Substitutions in a minibinder against a Cetobacterium Rrf2 family transcriptional regulator

Target sequence: MVYNISIEIKKTGGTMLISREVDYGIRIVLLLCEANRKMDAKEISEISGVSIRFTLKILGKLTSSDLVESFRGAKGGYVAAKKPEDISVYDIVEVLEGGIKVNGCFEDKTSCTTSKMALCGLRCKLEGVNLKIKEELEKITMDKLENCSGYDS

Starting binder, 79 residues: GDDDIKELKKLAKKMKKVEKKLKKSDDKDDYDENFKEARKLIQEFLKLDMSNNYSEEENEELDKLMEENEDLIIKVLKQ

Folding the sequences together gives this model.
Amino acid sequence: MVYNISIEIKKTGGTMLISREVDYGIRIVLLLCEANRKMDAKEISEISGVSIRFTLKILGKLTSSDLVESFRGAKGGYVAAKKPEDISVYDIVEVLEGGIKVNGCFEDKTSCTTSKMALCGLRCKLEGVNLKIKEELEKITMDKLENCSGYDS
Amino acid sequence: GDDDIKELKKLAKKMKKVEKKLKKSDDKDDYDENFKEARKLIQEFLKLDMSNNYSEEENEELDKLMEENEDLIIKVLKQ
Repeated sequence: MVYNISIEIKKTGGTMLISREVDYGIRIVLLLCEANRKMDAKEISEISGVSIRFTLKILGKLTSSDLVESFRGAKGGYVAAKKPEDISVYDIVEVLEGGIKVNGCFEDKTSCTTSKMALCGLRCKLEGVNLKIKEELEKITMDKLENCSGYDS
Repeated sequence: GDDDIKELKKLAKKMKKVEKKLKKSDDKDDYDENFKEARKLIQEFLKLDMSNNYSEEENEELDKLMEENEDLIIKVLKQ
């Protein structure tokens, strides 16, 4: 009897597409786009509902990637560095998690040094799934999210 | 790992101590020295926190540490 070790896992894959960090990142970037003004980290935390700790963590990554600009001083804060139509959900996923990964083989070529035929075939098919997911997330831009409150019921 | 969360706890304790010093400072030079120390501690805390991944249990613990020091952290970051 052959057990598929790789199966254990992808079913908890709510973490594969939209992690908690990505969810928080989308909230923060959308807030900054909607506000279209400088907001400090405390204001961002209070309005977004993200803890101050995670807010600062995420802002650090977003600022390093040029999706967000930071300014120092009493009137400083954070602002979206691009127009809402120029920031996609995929941009945020890439910044916060390095892209879409359905399995560990996409994280690093060295983690795929095993040349097992069955695993290579699976990787090929899952690369196709990754590309489709990327393409769809690239279509979802911040301007399209700004008035989505009407569709959840 | 384990050493990182122990260091974050140490930094949080130091932040509490410097916050008490700031509340007691009547002299501008003393206040500025303590504020500089607070900024250094907070920068070290945030850098170490950002550079590592923590378990869900550890994240809950670190969230509490940040909440306990939120007023100081926000005050320092606004400058």

The site on this Rrf2 family regulator is mostly helical. It includes the target's basic R20, K42, R53, K57 and K61, its acidic E21, D40 and E46, and its hydrophobic I52, F54 and L56, with S51 and A74 in loops. All structures here are modeled, and the effects on binding are computed estimates that no experiment has checked.

Each variant is compared with the working design, the best one so far. At first this is the starting binder, which has no reliable placement on the target.

The first variant combines L62→E, D63→F and K78→N, all in binder helix 3, and scores below the working design. Neither binder docks convincingly, so contacts cannot explain the drop, and no single substitution can be blamed.

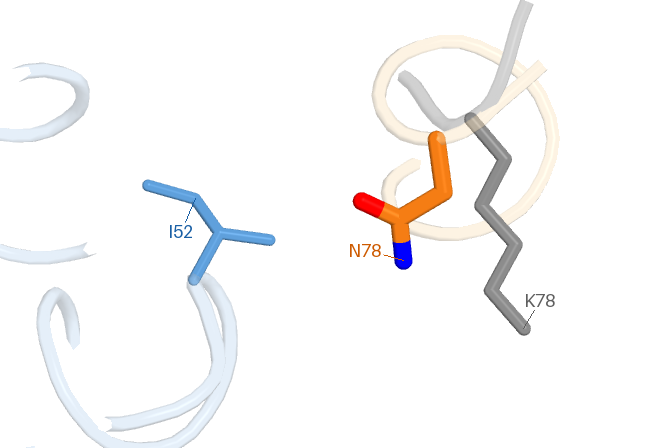
K78→N near target I52, with the earlier binder overlaid on the new pose, the old side chain in gray, the new one in orange and the target in blue. Here and below, any dashes link polar atoms that lie close in one sampled model; the text counts only contacts that most of the models share.

L62→Y alone also scores below the working design. A larger, more polar aromatic replaces leucine, but the placement remains too uncertain to show why this costs anything.

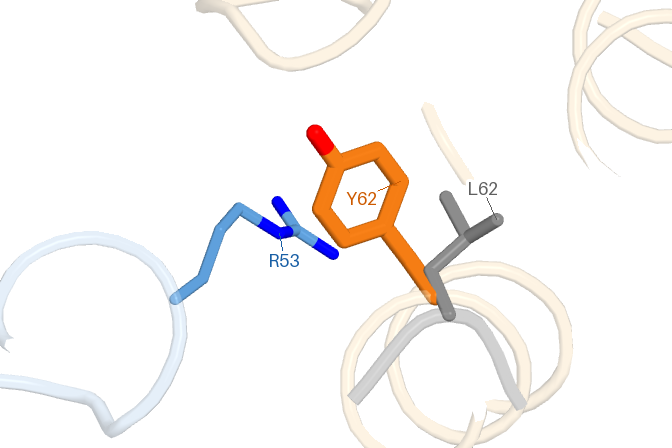
L62→Y near target R53, with the earlier binder overlaid on the new pose.

N52→D, in a binder loop, scores about level with the working design and is not kept. The amide becomes an acid of similar size, and the docking stays unresolved.

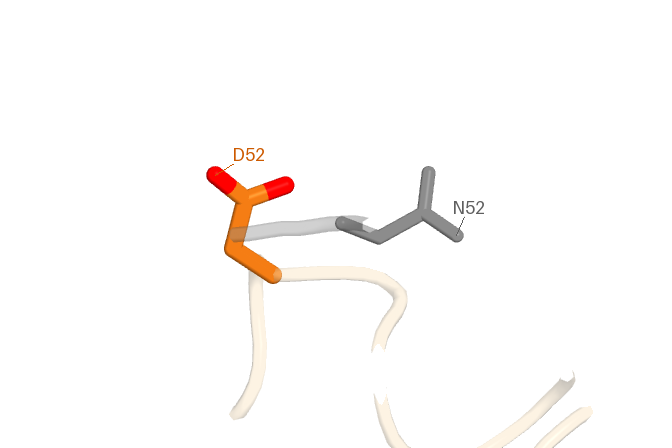
N52→D, with no target residue near enough to draw.

With N59→F, L62→W and K78→N together in helix 3, the binder scores below the working design. It gains aromatic bulk and loses a positive charge, but still offers no dependable contacts to interpret.

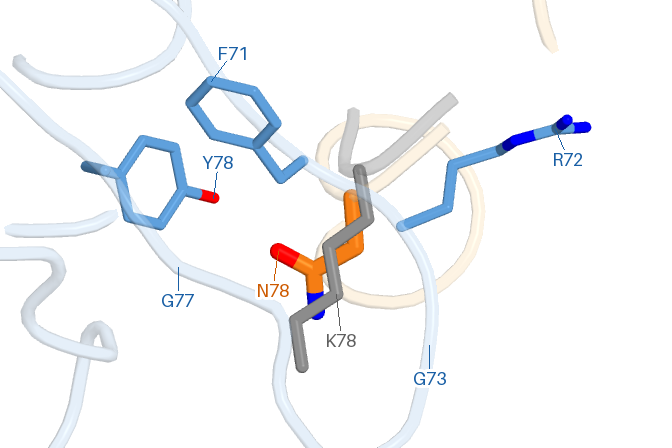
K78→N near target F71, R72, G73, G77 and Y78, with the earlier binder overlaid on the new pose.

N59→D, in helix 3, scores far above the working design and is carried forward. The binder now has a well-defined pose. Its D59 forms salt bridges with target R20 and R53, makes a backbone hydrogen bond with R53 and rests against target F54. Aspartate is nearly the same shape as asparagine, so the likely benefit is a negative charge placed where the arginines can pair with it.

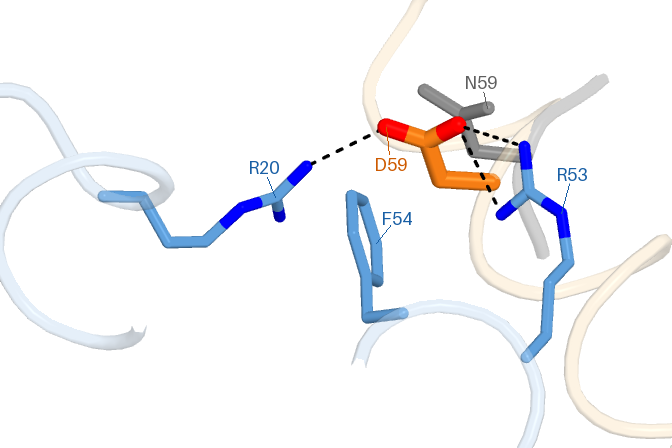
N59→D with target R20, R53 and F54.

E56→K, near the start of helix 3, scores far below the working design. The glutamate only grazes target R20, and the lysine finds no lasting partner. Elsewhere, binder I74 gains contact with target I52, but binder F45 leaves target R53, and binder D49 and M50 lose their hold on target K57. A positive charge beside this basic patch probably unsettles the wider interface.

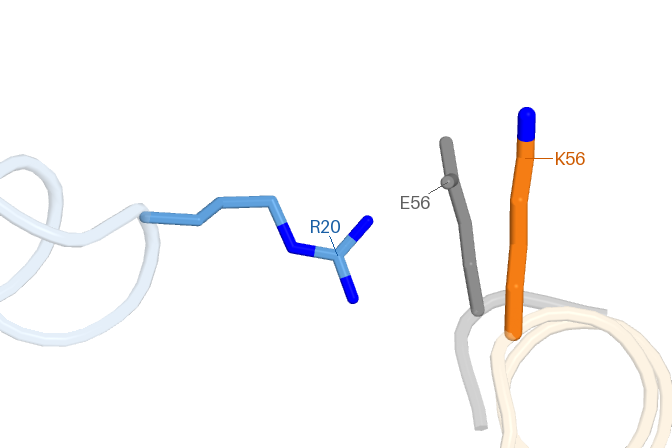
E56→K with target R20.

At the other end of helix 3, L77→F scores above the working design and is kept. Both side chains lie against target L56, and the larger ring may cover that hydrophobic surface better. Binder E56 also gains a salt bridge with target R20, so the benefit may not be wholly local.

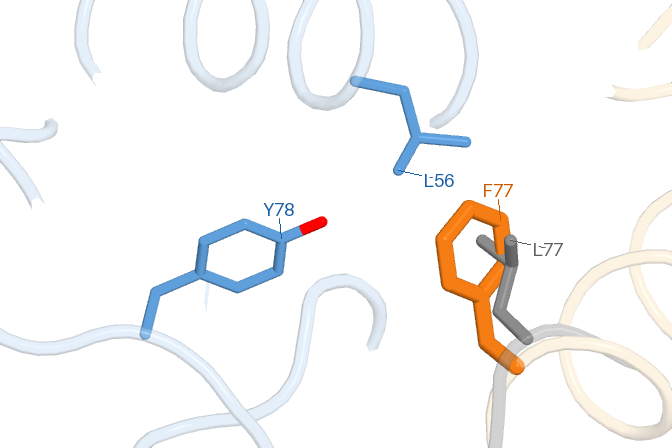
L77→F with target L56 and Y78.

A variant carrying K24→A in helix 1, Y54→F in a loop and I74→M in helix 3 scores above the working design, and all three are retained. Position 24 has no persistent target contact with either residue, and binder position 54 still only brushes target R53 and K57. M74 keeps the isoleucine's contact with target K42 and extends to target D40. That reach may help, but its contribution is not isolated.

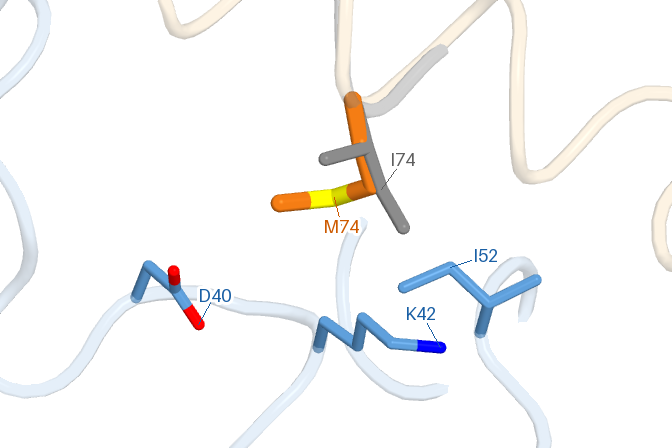
I74→M with target D40, K42 and I52.

L46→F, in helix 2, scores far below the working design. Leucine sits against target L56, while phenylalanine touches both L56 and target R53. Binder E70 also moves away from the like charge of target E46, yet this apparent relief does not compensate. The ring may crowd the region around R53, although the contacts alone do not account for so large a drop.

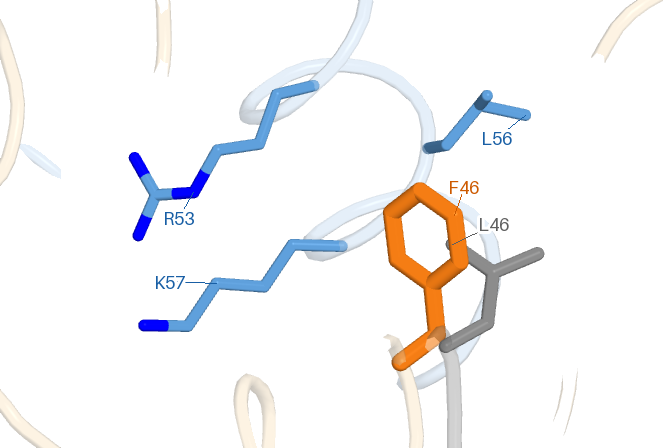
L46→F with target R53, L56 and K57.

With D59→A, the binder scores below the working design. Alanine gives up the salt bridge and backbone hydrogen bond with target R53 and the packing against target F54, and merely skims R20 and R53. Contacts gained elsewhere, including binder I73 against target L56, do not make up the difference. This supports a role for the carboxylate at position 59.

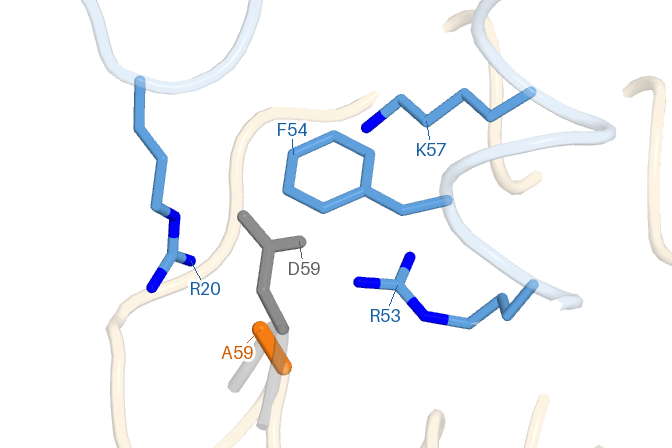
D59→A with target R20, R53, F54 and K57.

L62→R scores far below the working design. Leucine lies against target R53, whereas the arginine variant no longer docks reliably. Repulsion between the arginines is plausible. Since neutral tyrosine also fares worse in the starting binder, leucine's size and nonpolar character may matter as well.

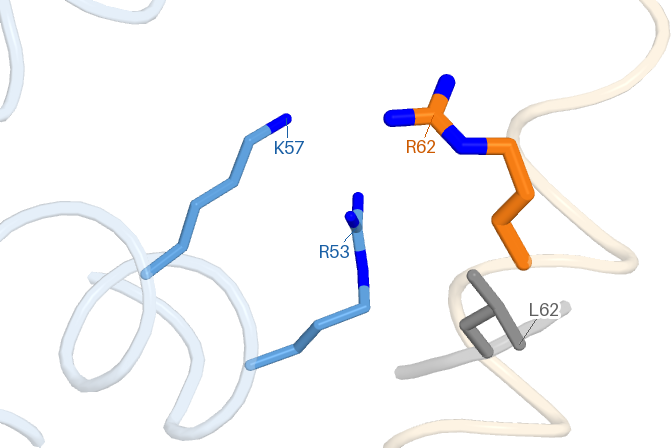
L62→R with target R53 and K57.

Together, L62→E, D63→S and E70→N in helix 3 score far below the working design. Before the change, binder L62 touches target R53, binder D63 bridges to R53 and hydrogen bonds with target S51, and binder E70 meets target I52 close to the acidic E46. Afterward, there is no trustworthy pose. Losing partners for R53 could explain this, but the substitutions cannot be judged separately.

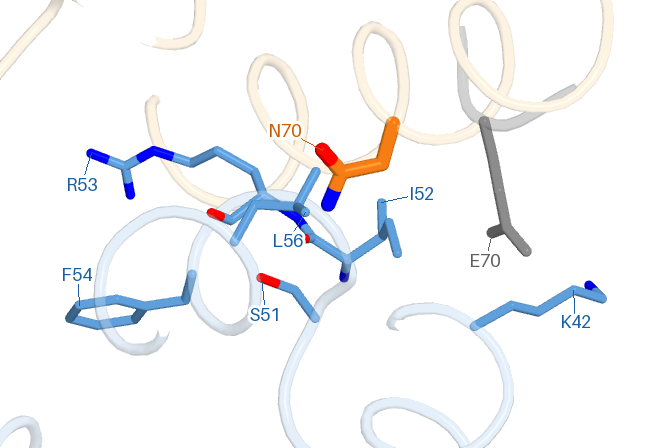
E70→N with target K42, S51, I52, R53, F54 and L56, the variant overlaid on the earlier design's pose.

D63→E scores far below the working design. Glutamate keeps the hydrogen bond to target S51 and the salt bridge with target R53, but its packing moves from S51 to target R53 and F54. Binder D59 loses its backbone hydrogen bond with R53, and binder E56 loses contact with target R20. The extra methylene seems to disturb neighboring interactions even though the charge is conserved.

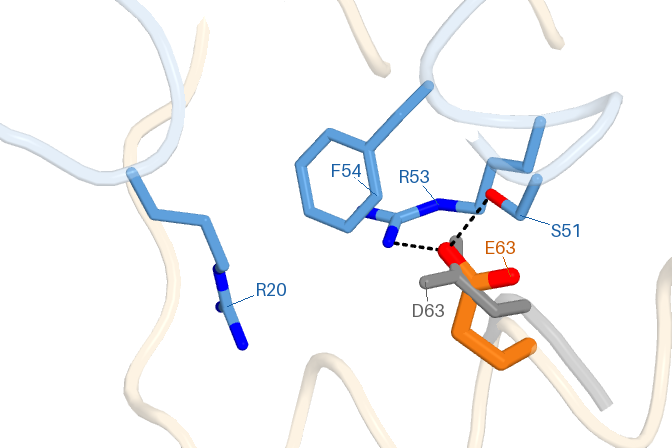
D63→E with target R20, S51, R53 and F54.

The helix 3 variant M66→Q scores far below the working design. Both residues lie against target R53, so the contacts leave the result unexplained. One possibility is that methionine suits the arginine's hydrocarbon stem better than a polar amide does.

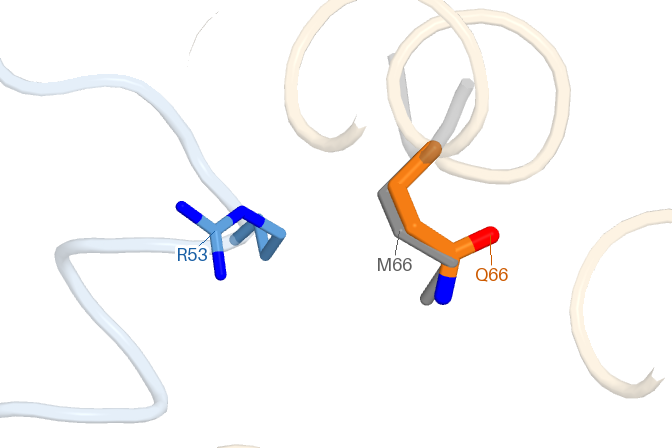
M66→Q with target R53.

In the binder loop, F54→E scores far below the working design. Phenylalanine has only glancing contact with target R53 and K57, while glutamate meets target R20 in a different pose. The aromatic ring may help shape the loop, or the new acid may favor another docking arrangement.

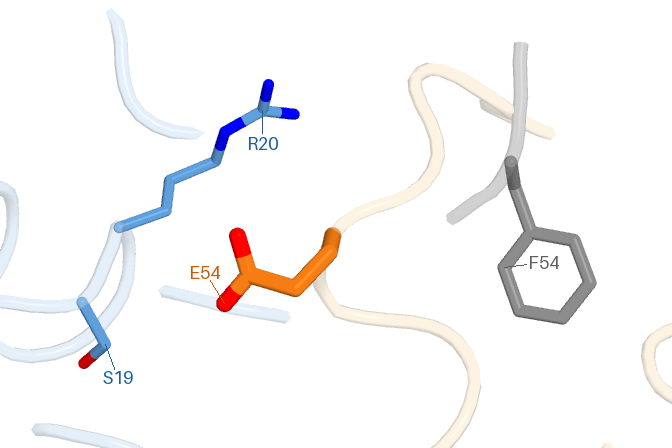
Binder F54→E near target S19 and R20, with the earlier binder overlaid on the new pose.

Combining E56→I, D63→A and F77→L in helix 3 gives a variant that scores far below the working design. I56 makes a backbone hydrogen bond with target R20 in place of the glutamate's packing, A63 loses target S51 and R53, and L77 hardly reaches target L56. The pose shifts, bringing binder F54 against target E21 and separating binder D59 from target R53 and F54. The loss of both aspartates' bridges to R53 is a plausible cause, though no one substitution is isolated.

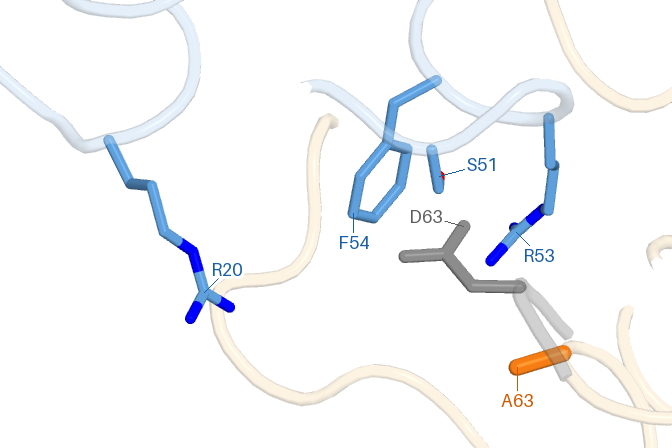
D63→A with target R20, S51, R53 and F54.

The best design overall carries K24→A, Y54→F, N59→D, I74→M and L77→F. It scores far above the start and has a confidently predicted interface.

Final sequence: GDDDIKELKKLAKKMKKVEKKLKASDDKDDYDENFKEARKLIQEFLKLDMSNNFSEEEDEELDKLMEENEDLIMKVFKQ

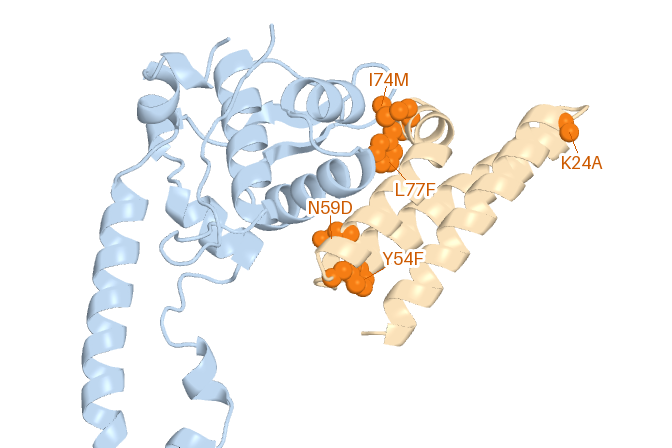
The whole final complex, with the target in pale blue, the binder in pale orange and side chains that differ from the start as orange spheres.

The predictions favor a binder that surrounds target R53 with short acids and nonpolar side chains. Aspartate at binder position 59 has the clearest support, and aspartate is preferred to glutamate at 63, beside target S51. Binder F45, L62 and M66 supply the packing around that arginine. Against target L56, the favored binder residues are leucine at 46 and phenylalanine at 77, so the same increase in bulk can help at one position and hurt at another.

Around this center, the models favor glutamate over lysine at binder 56, near target R20, and phenylalanine over glutamate at binder 54. Binder D49, M50 and N52 engage target K57, while binder M74 and K78 meet target D40, though their individual contributions are less well established. The predictions argue against positive charge at binder 56 or 62, aromatic bulk at 46 or 62, and a polar amide at 66. Even on this basic surface, an acid is expected to improve binding only where its position and length fit.